Q: What surface does the binder cover on this target, a hydrogenase accessory protein from an unclassified Sinorhizobium?
Target: MPSAVVRALSERVRLPVVDETNIDVFLASTTGEPVNAVLFFTGDPSQRPEVDDVAVILPELLRLFRGRLRGAVVRRTAEDKLKTRFNVVVMPSLVVTWRDQLVGVLGNVRDWSEYIEKIGACLAPDAPVVVPSGGPQVVMPVPAGEIVR
Starting minibinder: RFYLERYIKSMNKEEALKFIKYVAKFFISNEGDKELAKRVVKRLAKAAGIDPKEAEKILKEVEEEQ

Predicted starting complex, target first:
């Protein structure tokens, strides 16, 4: 059961809720929508109260990247079904995509500057793109100091 | 844990003020707990080095907007 803070993301902030049935439509985007998205895997709030801190900042992150990043919350019941596809190992996590392709995973709670830096890098035109199974992998040069964990 | 204090420390003053107002609205709107919102705003203002009177003004603005 999601926390009140997480529920506010869909109920008050009006972020889409995605699951296995609608995620590909969401990621495909339409004309005028950003091609990058962030997916919020929340996890079990009883085990990880820090999920609420990520929930509070997610709309602010979206506002800072206005026009470049769409956001969605992953439905709790779909998290186990989707985590392997997006390389989610821990929760909470923010997953950044380019269309349906994985660009980056920000697991656990991070510092503000780290969210800004890593999400911004994921949105750069030269960001590496990890092609899902069955497609060619596009590898772009990574500037010195871009190896982050 | 309350990571919001760590987040606001990396913001400049203008960003921090907007963030405090955003957080106040978030807690007042979703939990209806004005006392929690006051505590959170006071902690964030202290973390960001923001004048407590300025933080109180933000709280009053948010409460009146409800």
């Amino acid at each position: 059961m999601p926390s009140a803070v997480v529920r506010a993301l869909s109920e008050r902030v009006r972020l889409p809720v995605v699951d296995e049935t609608n995620i590909d439509v969401f990621l495909a985007s339409t004309t005028g929508e950003p091609v990058n998205a962030v997916l919020f895997f929340t996890g079990d709030p009883s085990q990880r109260p820090e999920v609420d801190d990520v929930a509070v900042i997610l709309p602010e992150l979206l506002r800072l990247f206005r026009g470049r990043l769409r956001g969605a919350v992953v439905r709790r019941t779909a998290e186990d079904k989707l985590k392997t596809r997006f390389n989610v190992v821990v929760m909470p996590s923010l997953v950044v995509t380019w269309r349906d392709q994985l660009v980056g995973v920000l697991g656990n709670v991070r510092d503000w500057s780290e969210y800004i830096e890593k999400i911004g890098a994921c949105l750069a035109p030269d960001a590496p793109v990890v092609v899902p199974s069955g497609g060619p992998q596009v590898v772009m040069p990574v500037p010195a100091g871009e190896i982050v964990r | 844990r309350f990571y919001l204090e760590r987040y606001i420390k990396s913001m400049n003053k203008e960003e921090a003020l907007k963030f405090i107002k955003y957080v106040a609205k978030f807690f007042i709107s979703n939990e209806g707990d004005k006392e929690l919102a006051k505590r959170v705003v006071k902690r964030l203002a202290k973390a960001a080095g923001i004048d407590p009177k300025e933080a109180e003004k933000i709280l009053k603005e948010v409460e009146e907007e409800q």

A: A mostly helical surface, formed by target stretches A4 to V13, P49 to E60 and V109 to Y115. All structures and outcomes here are computed, and none is confirmed by experiment. Each variant is compared with the parent, the best design so far.

Q: The starting binder has no reliable pose, so its contacts are unknown. Would Y22F, in its second helix, be predicted to bind less well?

A: Yes, less well. The mutation removes a hydroxyl, but with the pose still uncertain, the reason is unclear.

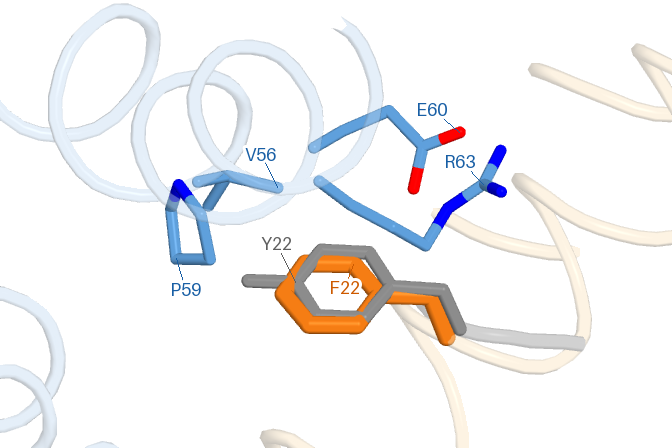
Y22F near target V56, P59, E60 and R63, with the old side chain gray, the new one orange and target residues blue. Throughout, dashed lines are the polar contacts of just the one model drawn; a bond that most other predictions lack is treated as absent in the text.

Q: Does E31D, shortening an acid in that helix, give tighter predicted binding?

A: No, weaker. Neither design settles into a pose that could explain it.

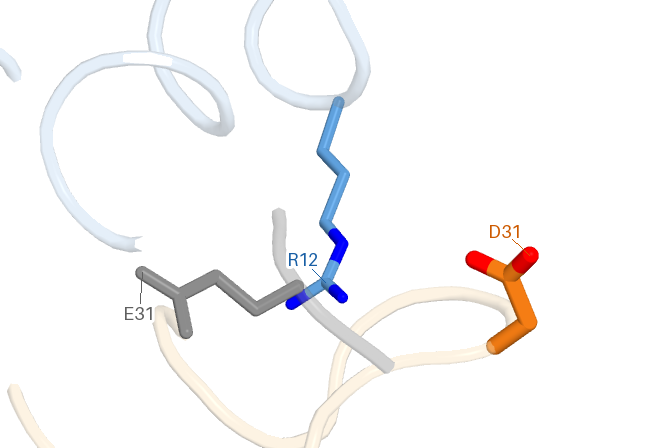
E31D near target R12, with the old binder overlaid on the new pose.

Q: Is predicted binding worse or better with F2H, in the binder's opening loop?

A: Worse. Histidine is more polar, but there are still no trustworthy contacts to interpret.

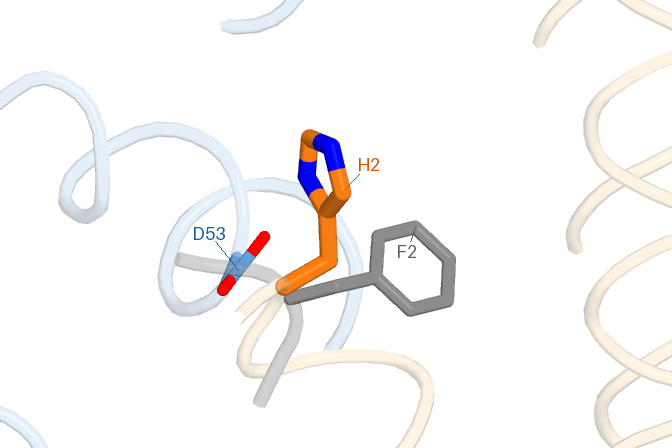
F2H near target D53.

Q: I can only afford predicted improvements. Does R6E/E31Q, with one mutation in each of the first two helices, qualify?

A: It doesn't; predicted binding drops. The pose stays unresolved, and the charge reversal cannot be separated from the loss of an acid.

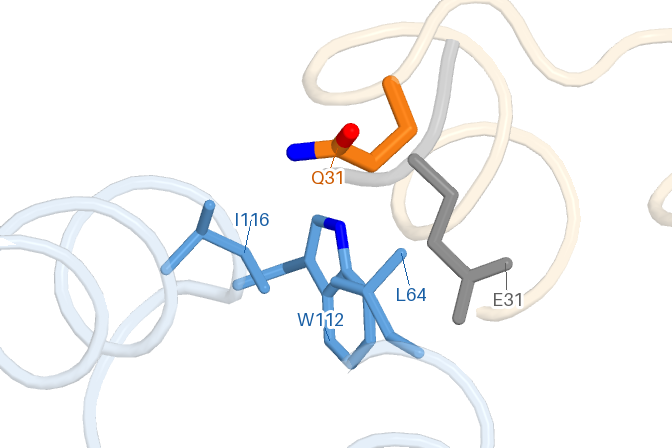
E31Q near target L64, W112 and I116, with the old binder overlaid on the new pose.

Q: Is predicted binding preserved, improved or reduced by R1F, at the binder's tip?

A: Improved, and this becomes the parent. A credible pose appears, with F1 against target D52, D53 and V56. The ring may help by covering the valine and the carbon portions of the acids.

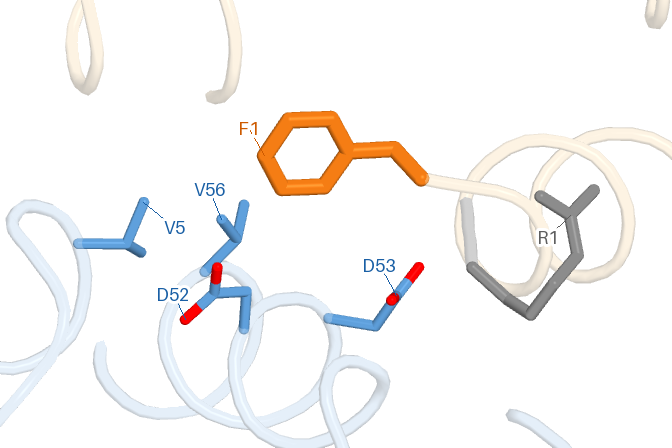
R1F near target V5, D52, D53 and V56, with the old binder overlaid on the new pose.

Q: Binder Y7, in the first helix, touches target I57, D111 and W112 and hydrogen-bonds to the R110 backbone. Binder K18 has no lasting contact. Does Y7L/K18N make the modelled binder stickier?

A: No, less sticky. L7 keeps I57 and W112 but loses D111 and the hydrogen bond, while N18 stays clear of the target. That suggests position 7 is responsible, though this pair cannot prove it.

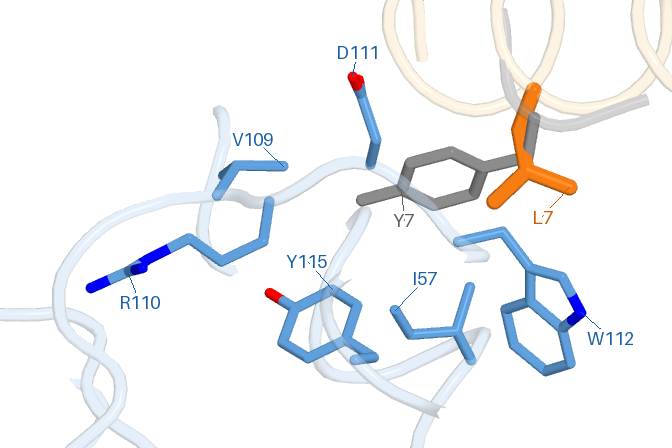
Y7L near target I57, V109, R110, D111, W112 and Y115.

Q: Binder S29 hydrogen-bonds through its backbone to target R12. Would S29F be expected to bind less well?

A: No, about as well, so the parent stays. The bond survives, plausibly because it needs no particular side chain. Binder N30 picks up target V13, without clear benefit.

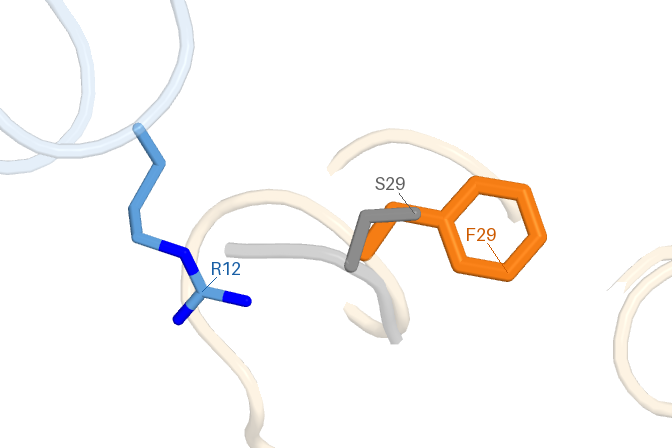
S29F near target R12.

Q: Next to S29, binder N30 only grazes target A8 and R12. Does S29Q/N30Y bind more tightly in the prediction?

A: Yes, more tightly, and both mutations carry forward. Q29 keeps the backbone bond to R12, and Y30 adds another while lying against R12 and V13. Binder E31 also gains target V5 and A8. The ring's broader coverage is a likely reason, but neither mutation is tested alone.

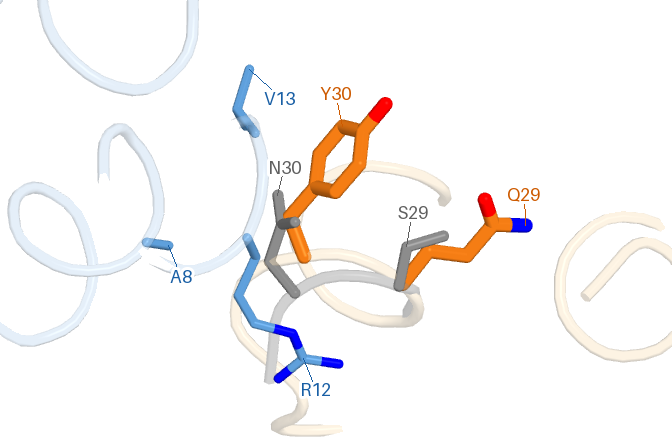
S29Q/N30Y near target A8, R12 and V13.

Q: Binder Y22 rests on target V56 and E60 and hydrogen-bonds to the V56 backbone, while Y30 holds R12 and V13. Is predicted binding worse or better with Y22S/Y30K?

A: Far worse, with no dependable pose left. Two rings disappear together, and lysine may be repelled by R12, so the blame cannot be divided.

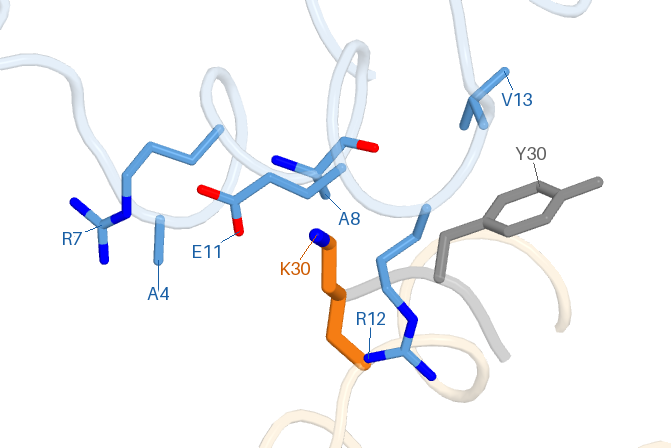
Y30K near target A4, R7, A8, E11, R12 and V13, with the variant overlaid on the earlier design's pose.

Q: Binder K25, in the second helix, makes no persistent target contact. Does K25E qualify as a predicted improvement?

A: It doesn't; predicted binding falls. E25 makes none either, but binder F26 loses target L9, Y30 its bond to R12, and E31 its contact with V5. The charge reversal may shift the helix indirectly.

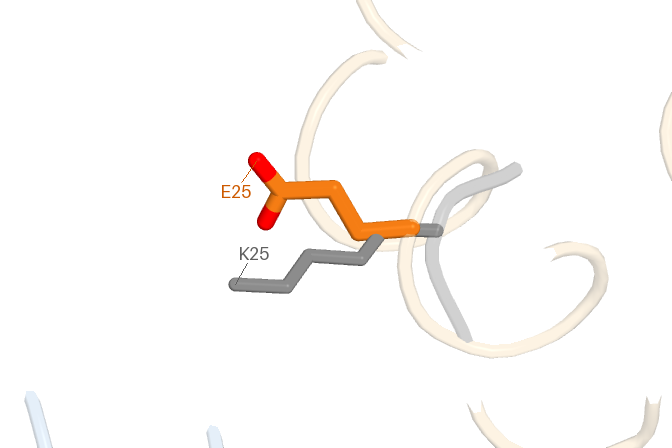
K25E, with no target residue close enough to draw.

Q: Binder F26 covers target V5, L9 and V56, one turn from Y22 on V56 and E60. Is predicted binding preserved, improved or reduced by Y22E/F26I?

A: Greatly reduced, and the pose becomes uncertain. Both rings over V56 are gone, and the new acid may repel E60, though their separate effects are unknown.

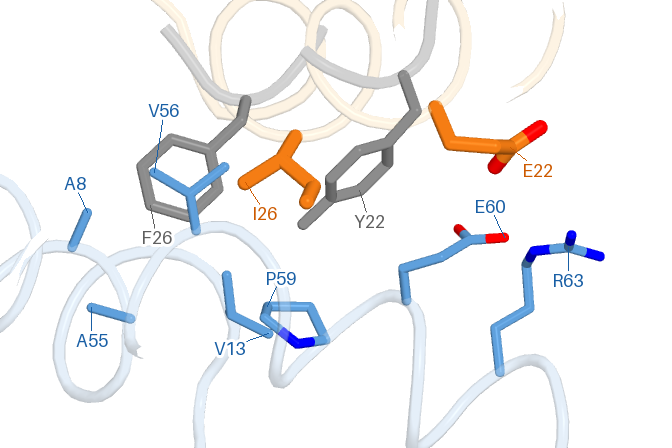
Y22E/F26I near target A8, V13, A55, V56, P59, E60 and R63.

Q: In this parent, binder F1 touches target D52 and D53, and F19 touches I57. Is F1L/F19K predicted to be stickier?

A: No, less sticky. L1 keeps both acids and adds V56, while K19 trades I57 for W112. Binder L4 loses target D53 and V56, and binder R6 its salt bridge to D111. A charge beside hydrophobic I57 may be unwelcome, but either mutation could contribute.

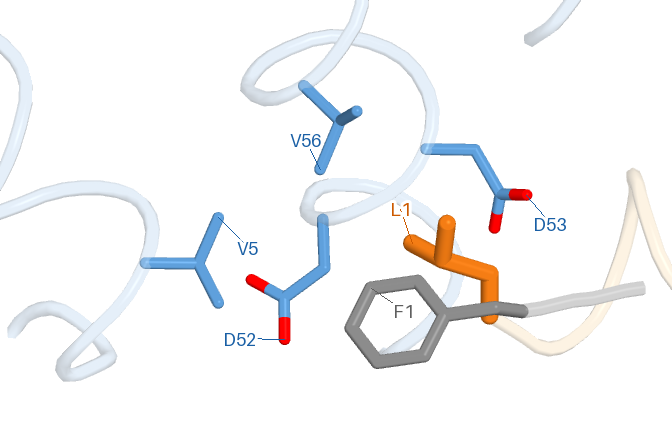
F1L near target V5, D52, D53 and V56.

Q: Binder Y7 now contacts target I57, R110, D111 and W112, still bonding to the R110 backbone. Would Y7L alone be predicted to bind less well?

A: Yes, less well. Leucine keeps the other partners but loses R110 entirely. Both leucine variants suggest that tyrosine's reach and hydroxyl matter here.

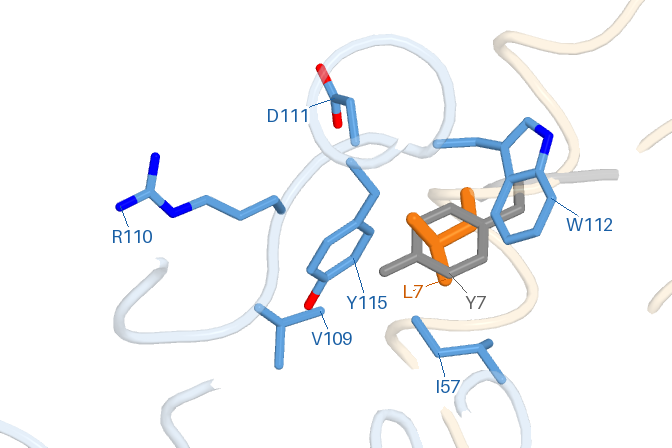
Y7L near target I57, V109, R110, D111, W112 and Y115.

Q: Does Y22R, replacing the tyrosine on target V56 and E60, tighten modelled binding?

A: No, it weakens it sharply and leaves no reliable pose. Arginine could in principle pair with E60, yet this site seems to want both ring and hydroxyl. That also fits the earlier phenylalanine, serine and glutamate variants.

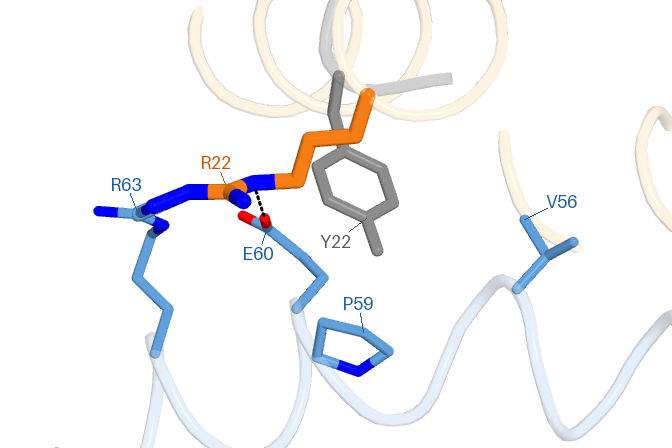
Y22R near target V56, P59, E60 and R63.

Q: Binder F26 spans target V5, L9 and V56, and E31 lies against A4, V5 and A8. Is predicted binding worse or better with F26L/E31M?

A: Worse. L26 retains only V56, and M31 keeps A4 and V5. Leucine may be too small to bridge the two target helices, which could mask any benefit from methionine.

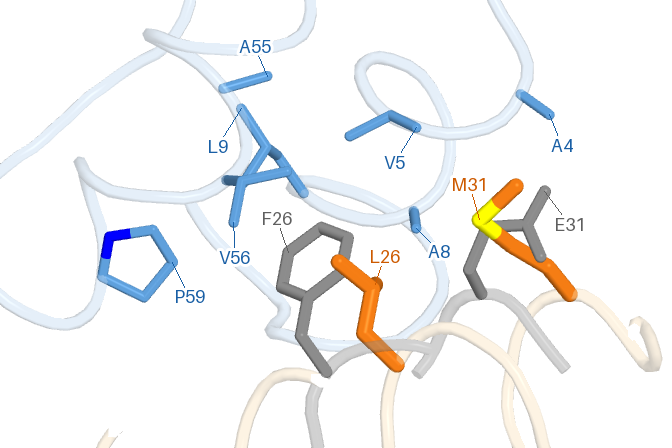
F26L/E31M near target A4, V5, A8, L9, A55, V56 and P59.

Q: Does E31F, replacing that same acid on target A4, V5 and A8, qualify as a predicted improvement?

A: It qualifies; predicted binding rises greatly, making this the parent. F31 sits on A4 and V5, a nonpolar patch that probably suits a ring better than a charge. The binder's tip also rearranges: F2 gains target V5, D52 and V56, while F1 leaves D52 and D53.

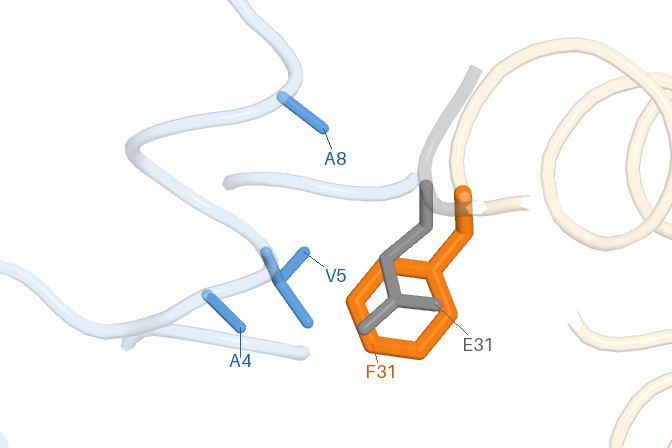
E31F near target A4, V5 and A8.

Q: Which design is best overall?

A: The one carrying R1F/S29Q/N30Y/E31F, predicted to bind far better than the start, with a confident interface: FFYLERYIKSMNKEEALKFIKYVAKFFIQYFGDKELAKRVVKRLAKAAGIDPKEAEKILKEVEEEQ

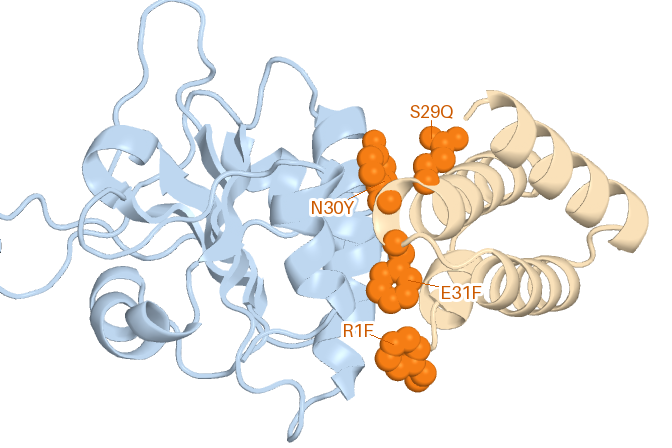
The final complex, with the target pale blue, the binder pale orange and side chains that differ from the start as orange spheres.

Q: What does this target want from a binder?

A: The predictions favor aromatic side chains over its hydrophobic patches. Binder F31 covers target A4 and V5, F2 and F26 bridge V5 and V56, and F19 lies on I57 and W112. Binder L4 and F27 add packing on V56. F1 helps earlier but has no final contact.

Tyrosine is favored where a ring can also hydrogen-bond. Binder Y22 bonds to the target's V56 backbone, and Y7, against I57, W112 and Y115, ends up bonding to the D53 backbone. Binder R6 forms a salt bridge with D53. At the edge, Y30 covers target R12 and V13, while position 29 works through its backbone and seems tolerant.

The predictions argue against replacing Y22, putting leucine at 7, or leaving an acid at 31 or introducing one at 25. Smaller residues at 26 and lysine at 19 or 30 also look unfavorable, though that evidence comes only from paired mutations.